# A nanobody interface on nitrilotriacetate monooxygenase component B

A glutamate on a β-strand, its carboxylate within reach of the nanobody's CDR2 loop, distinguished the site studied on nitrilotriacetate monooxygenase component B from Leptospiraceae. All structures and binding outcomes described here were computed, and none was measured.

Target sequence: MPFSADEFKNSLSHFASGVTVVTFSDTTRAGGLTVSSFSSLSLDPPLVLFNLQKNIASHDPLLASGLFTVNILSSDQQELSNQFASGKIDKHELIQKLACDLGHNGAPFLNGTLARIECELEKQVDGGDHTIVIGRVLFAISDDSKRPLLYYRRNYYNI

Starting nanobody: QVQLVESGGGLVQAGGSLRLSCAASGSTFRILAMGWYRQAPGKQRDFLAVITYSGYTYYADSVKGRFTISRDNAKNTAYLQMNSLKVEDTAVYYCAARLSDRTLSGYWGQGTQVTVSS

In silico complex, binder last:
Amino acid sequence: MPFSADEFKNSLSHFASGVTVVTFSDTTRAGGLTVSSFSSLSLDPPLVLFNLQKNIASHDPLLASGLFTVNILSSDQQELSNQFASGKIDKHELIQKLACDLGHNGAPFLNGTLARIECELEKQVDGGDHTIVIGRVLFAISDDSKRPLLYYRRNYYNI
Amino acid sequence: QVQLVESGGGLVQAGGSLRLSCAASGSTFRILAMGWYRQAPGKQRDFLAVITYSGYTYYADSVKGRFTISRDNAKNTAYLQMNSLKVEDTAVYYCAARLSDRTLSGYWGQGTQVTVSS
């Protein structure tokens, strides 16, 4: 019965992961956010998921876009991770400054990544203070010449 | 090139219903998503609803439960069924679309006026 929120968060931080940036646009603006909660879900149909915090500026715009890209970051993209995690950076202006290309699904994607997965939103599921976003995979590509950006105990690592 | 034409606007009493249509023509590209926005005088254009080619929908909280978006892919037409209309729904309603033409900016109709009287 003795639950500790601090120990829970500390335990979660021991699960090493890659780093993703989810990029999206609607008819008026583009956006993006750094996400470490990415997971595969299904091969048939091809599905992925990530957990989207409800109390952030990107929540409603991402769901309203209906189309998004999961950008799996390469080892030299720590700055992109930090920029897309920052609440102080206008992500529309950032995507324009980066001159992002558009994927087959019409959503922007980041260049130089380890991989990208282009999705249409399949459904959203309530998950407490997060929304589980399930995406149907329309296109995926990887660059085997790149190495991953890793995240462990709130620090970045390379391999 | 692609042209979006809204129809179905007009004057309606509060509590009434209206159905807007948006027909897209002149496109050789798939219409990936269609949406509805509205703009009252002196205000910013507000998102209302979106529907993707595969049928995913999303609604702004202000209209959820009252408005329903749908589309007919064969006719390249989106619809907005508006029920339980309120005076604050008075605005110019715009259709928007995003095509598979790899263009970041979307396409917009000219708008249709909806006026809700008490």

Residues were numbered sequentially along each chain, without an antibody scheme. The glutamate, target E120, initially accepted hydrogen bonds from binder T52 and S54. Nearby, binder Y56 and Y58 reached a helix carrying target D60, L63 and A64, while binder R98 in CDR3 engaged target S25 and T27. Each variant was made from, and compared with, the best design so far, termed the template.

## The CDR2 face and the CDR3 arginines

T52R/R98K/G106S gave a far poorer predicted binder. R52 bonded to the backbone of target G66 but lost the threonine's hydrogen bond to E120. K98 kept a bond to the side chain of target S25, without arginine's bonds to the backbones of target S25 and G106. Binder S106 only grazed the surface. Either loss could have mattered, but the mutations were not separated.

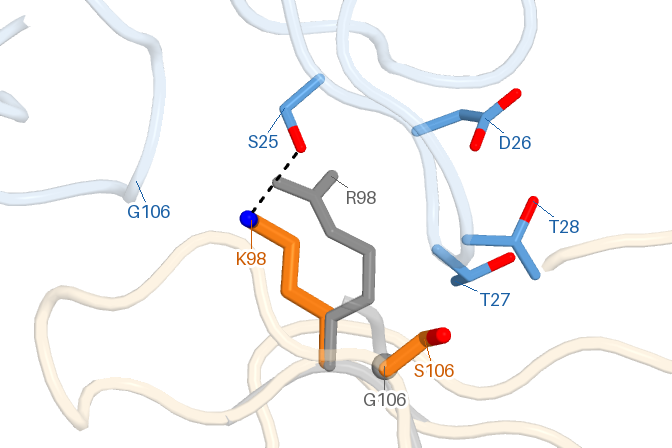
Binder R98K and G106S near target S25, T27 and G106, with the old binder laid onto the new pose, old side chains gray, new ones orange and target residues blue. Here and below, any dashes link polar atoms that lie close in one sampled model; the text goes by what most predictions agree on, which may be fewer bonds.

With Y56Q, predicted affinity was much lower. The tyrosine had rested on target G66 and L121 and hydrogen-bonded to Q124 and the L63 backbone. Glutamine lay against target E120 and L121 and made neither bond, suggesting that a flexible amide was a poor substitute for the broad ring.

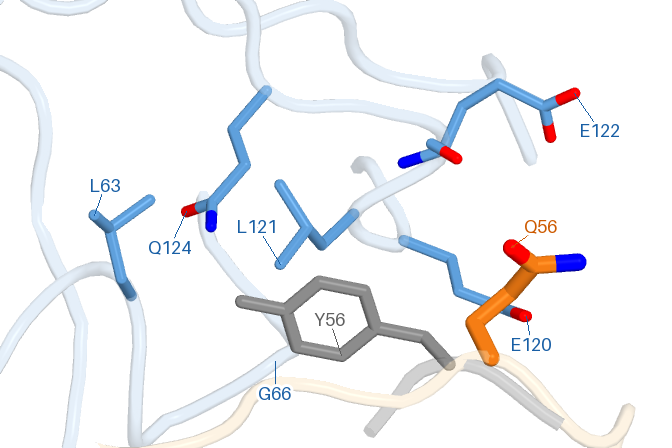
Binder Y56Q among target L63, G66, E120, L121 and Q124.

The S100T/R102G variant was a poorer predicted binder. Binder position 100 had no stable contact in either form, while glycine reduced the arginine's faint contact with target L102, G103 and H104 to L102 alone. Such marginal changes explained little, although glycine may have loosened the loop.

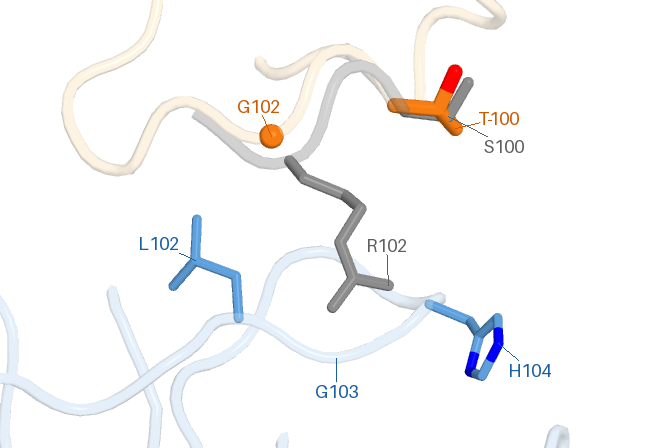
Binder R102G and S100T with target L102, G103 and H104.

R98L lowered predicted affinity sharply. Leucine merely brushed target S25, D26, T27 and L67, and the hydrogen bonds to target S25 and G106 disappeared. This single mutation implied that the site suited a long side chain able to donate hydrogen bonds to backbone carbonyls.

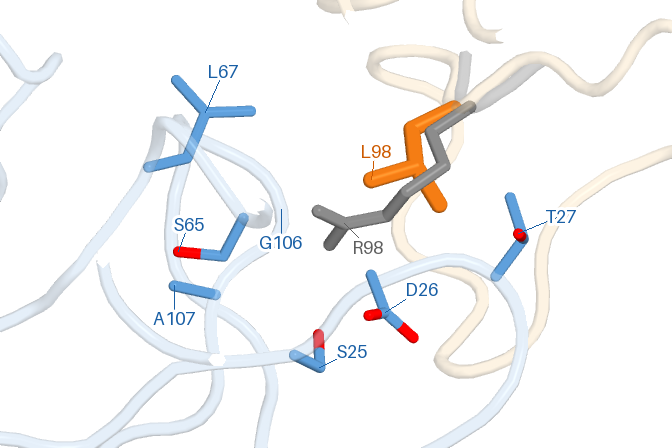
Binder R98L beside target S25, T27, L67 and G106.

S54H/S100N produced a better predicted binder and became the template. Histidine preserved the serine's hydrogen bonds to target E120 and added packing against E120 and R136, whereas N100 came only lightly against target H104. Elsewhere, binder L32 gained contact with target N105 and L138, while binder A96 and R98 stopped packing against target T27. A ring that could both bond and pack was the plausible source of the gain, but S54H was not tested alone.

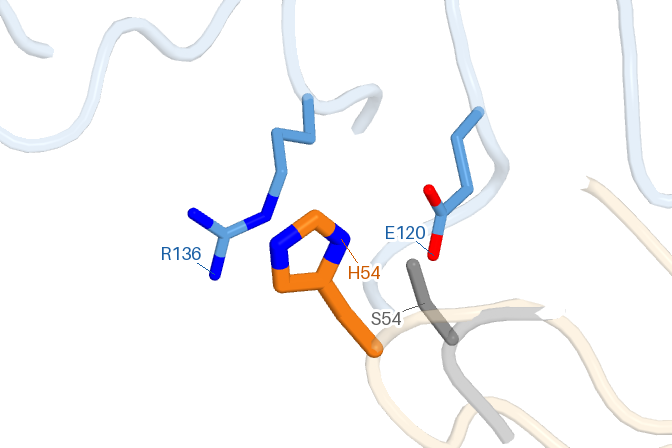
Binder S54H beside target E120 and R136.

D101Q left predicted affinity essentially unchanged and was not retained. The aspartate had skimmed target H104, and the glutamine formed backbone-to-backbone hydrogen bonds with target H104 and G106. Additional bonds in a model thus did not necessarily bring an advantage.

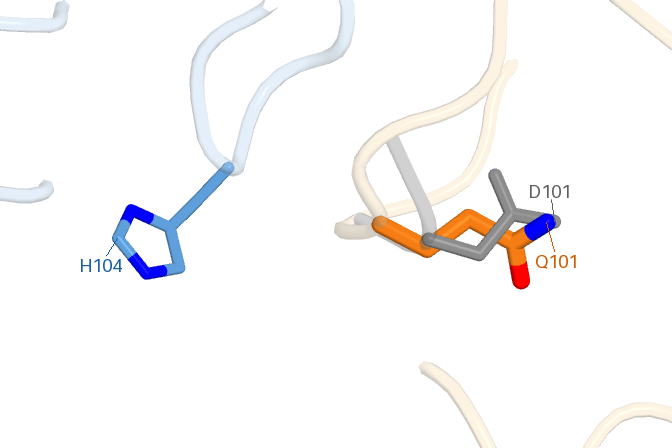
Binder D101Q next to target H104.

## CDR2 against the strand and helix

Predicted affinity was higher with Y56F, which was carried forward. Removing the hydroxyl sacrificed the hydrogen bonds to target L63 and Q124, but the ring now lay along target L121, E122, K123 and Q124. In CDR3, binder N100 packed against target H104, and binder D101 and R102 paired with its backbone. Together with Y56Q, this suggested that the ring was the useful part of the tyrosine.

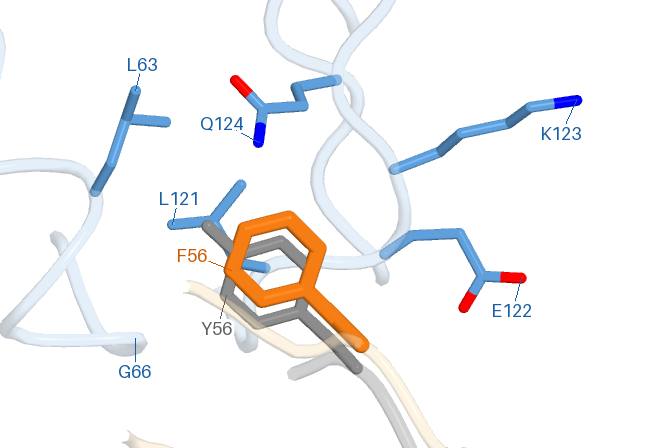
Binder Y56F with target L63 and the stretch from L121 to Q124.

Y58L yielded a much poorer predicted binder. The tyrosine had hydrogen-bonded to target D60 and covered L63, A64 and Q124. The variant could not be placed reliably, so its contacts were unknown, but leucine presumably lacked both the reach and the polar tip that suited this helix.

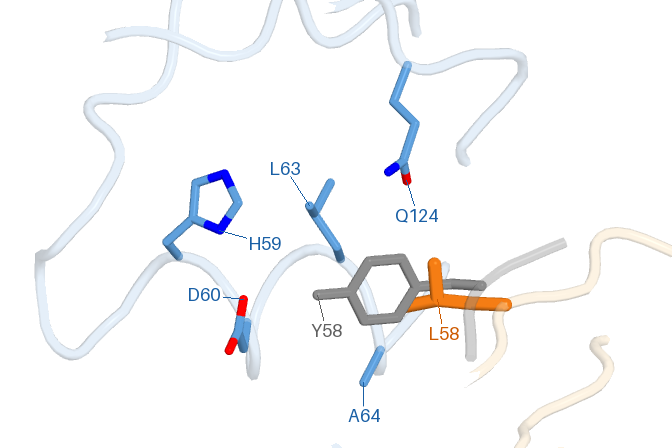
Binder Y58L near target D60, L63, A64 and Q124.

For T52K/S105D, predicted affinity was far lower, and the modelled arrangement was uncertain. In the template, T52 had fitted against target G66 and bonded to E120 and the L121 backbone, while S105 scarcely reached target T27. Lysine may have been too long for the threonine's place, despite a charge complementary to the glutamate.

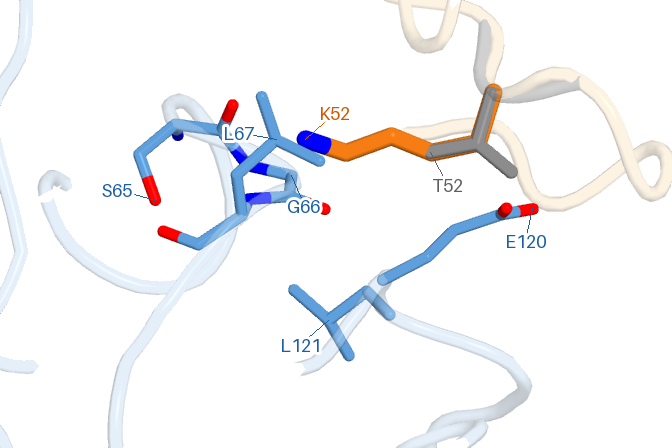
Binder T52K near target G66, E120 and L121, with the variant laid onto the earlier design's pose.

S105D alone gave a comparable predicted binder, and the template stayed as it was. Aspartate, like serine, made only glancing contact with target T27. This pointed to T52K as the damaging mutation in the preceding pair, consistent with the result for the variant containing T52R.

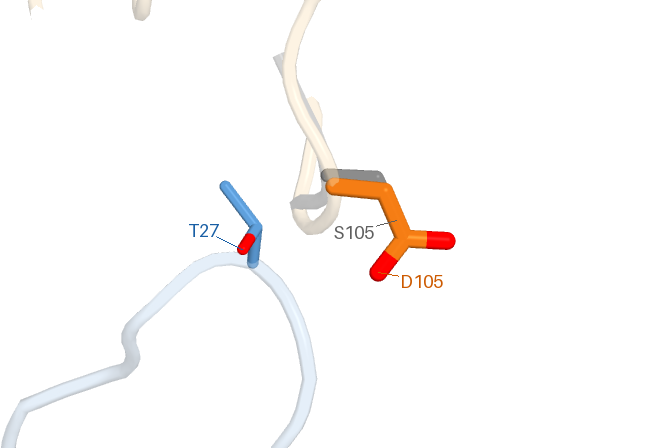
Binder S105D beside target T27.

F56I/L99E/D101E reduced predicted affinity greatly, leaving no dependable model of the complex. It replaced the ring lying along target L121 to Q124, a leucine close to target H104 and N105, and an aspartate paired with the H104 backbone. Loss of the ring was a reasonable suspect, although the glutamates could also have contributed.

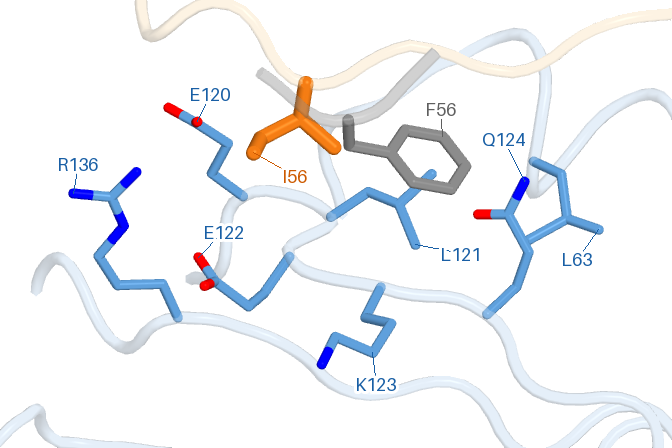
Binder F56I with target L63, E120 to Q124 and R136.

## Packing in CDR1 and CDR2, and the reach of CDR3

L32M/R98P/R102N was a far poorer predicted binder, with no trustworthy placement on the target. Previously, binder L32 had packed against target L67, N105 and L138, binder R98 had bonded to target S25, and binder R102 to target L102 and H104. Proline could not supply arginine's hydrogen bonds and may have distorted CDR3, but its share of the loss was unresolved.

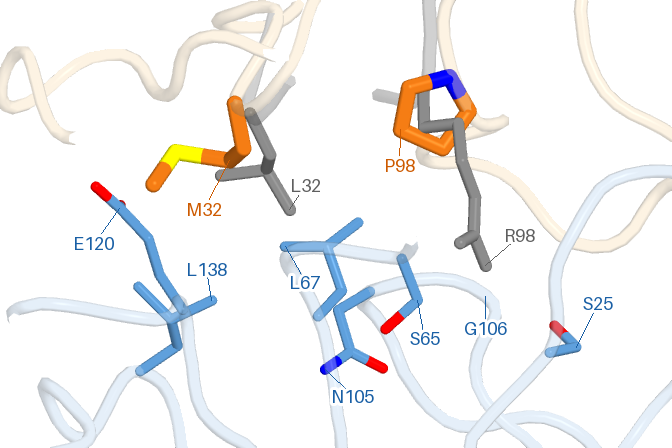
Binder R98P and L32M near target S25, L67, N105 and L138, with the variant laid onto the earlier design's pose.

With F56M, predicted affinity fell steeply. The phenylalanine had spanned target L121 to Q124, whereas the methionine's contacts could not be assigned with confidence. Hydrophobicity alone therefore seemed insufficient, and a flat, rigid aromatic side chain best accounted for the results at this position.

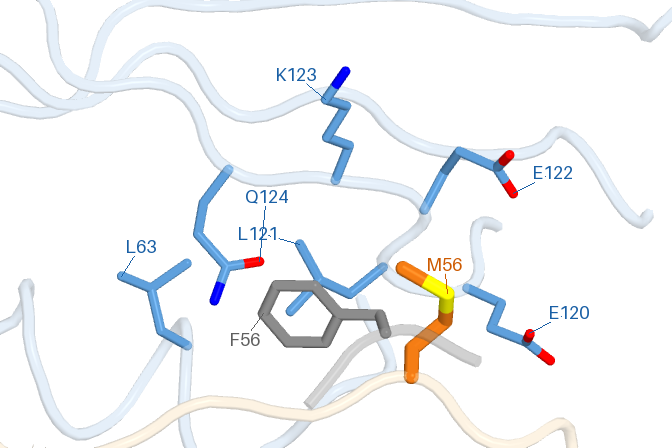
Binder F56M alongside target L63 and E120 to Q124.

M34A/L99F made the nanobody a poorer predicted binder. Neither new side chain held a persistent contact, and F99 lost the leucine's slight approach to target H104 and N105. Binder A33 gained packing against target L67, but binder L32 lost target L138, and binder N100 and D101 lost their interactions with target H104. Since residue 34 usually points into a nanobody's core, an indirect effect on the loops was possible.

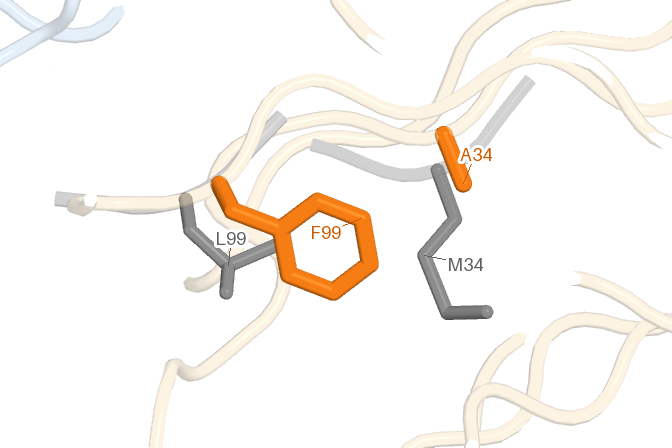
Binder L99F and M34A, with no target residue close enough to be drawn.

Predicted affinity was much lower for H54D/R98H/R102Y, whose position on the target remained uncertain. Aspartate put a negative charge where histidine had bonded to target E120, which could have caused repulsion. The variant also lacked the arginines that had bonded to target S25, L102 and H104, so no single cause could be identified.

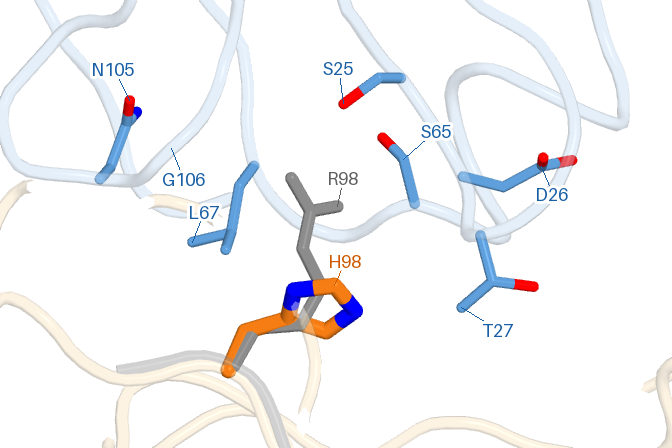
Binder R98H near target S25, T27, S65 and L67, with the variant laid onto the earlier design's pose.

## CDR3 and the target loops

L99S/R102N resulted in a far poorer predicted binder. S99 made no lasting contact, and N102 only skirted target L102 and G103, without arginine's hydrogen bonds to L102 and H104. Binder N100 and D101 also lost their hold on target H104. As with the variant containing R102G, the result suggested that arginine helped secure this loop, although neither variant changed it alone.

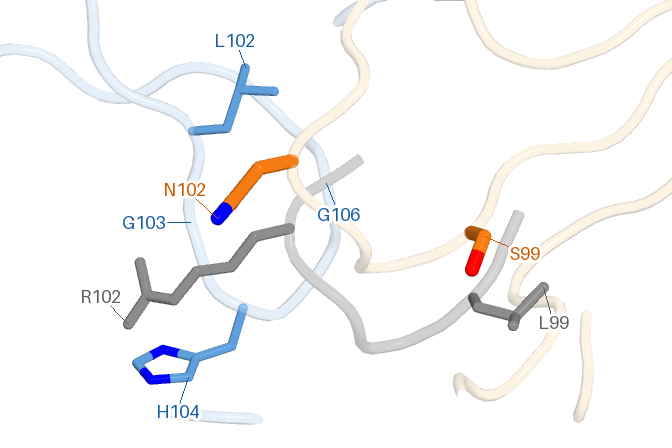
Binder R102N and L99S with target L102, G103, H104 and G106.

A96N/L99F/S105D raised predicted affinity and became the template. Where serine had hardly met the target, D105 hydrogen-bonded to target S25 and the T27 backbone. N96 lightly touched target T27, and F99 remained at the fringe of target H104 and N105. Binder Y37 gained a hydrogen bond to target T27 and binder A33 packed against target L67, although binder R98 lost its bond to the target S25 side chain. S105D had been neutral alone and L99F had appeared in a poorer variant, so the gain may have required A96N or the combination.

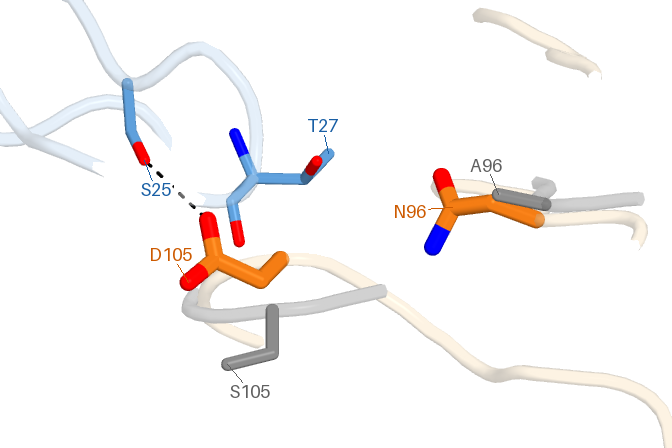
Binder S105D and A96N beside target S25 and T27.

## The interface as a whole

This last template was the best design overall and a far better predicted binder than the starting nanobody. It carried S54H/Y56F/A96N/L99F/S100N/S105D, and its interface was modelled with confidence.

Final nanobody: QVQLVESGGGLVQAGGSLRLSCAASGSTFRILAMGWYRQAPGKQRDFLAVITYHGFTYYADSVKGRFTISRDNAKNTAYLQMNSLKVEDTAVYYCNARFNDRTLDGYWGQGTQVTVSS

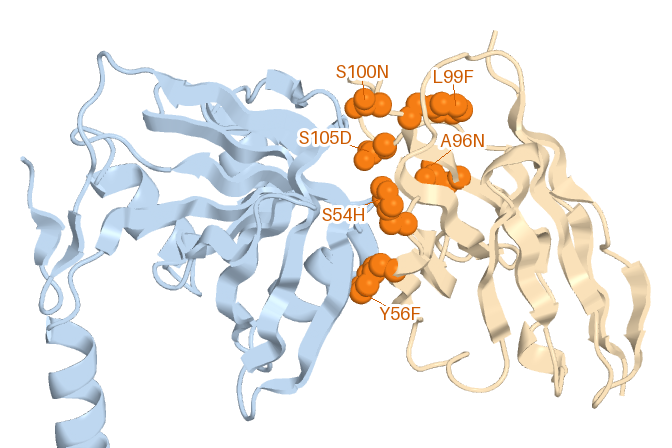
The whole final complex, with the target pale blue, the binder pale orange and side chains that differ from the start shown as orange spheres.

In CDR2, the predictions favored hydrogen-bond donors around target E120: a compact threonine at binder position 52 and a histidine at 54, the latter introduced together with N100. They also favored aromatic rings, with phenylalanine at 56 along target L121 to Q124 and tyrosine at 58 reaching target D60. Binder L32, A33, F47 and V50 supplied nonpolar packing around target A64 and L67, although none was tested individually.

In CDR3, the predictions favored arginine at 98 to bond with the target backbone at S25, and probably arginine at 102 to engage the loop around target H104. Aspartate at 105 bonded to target S25 and T27, but accompanied higher predicted affinity only alongside N96 and F99.

The changes to avoid, on this computed evidence, were nonaromatic residues at binder positions 56 and 58, long cationic side chains at 52, and replacement of R98. Shortening R102 or M34 and placing an acid at 54 were also suspect, though each was seen only in combination with other mutations.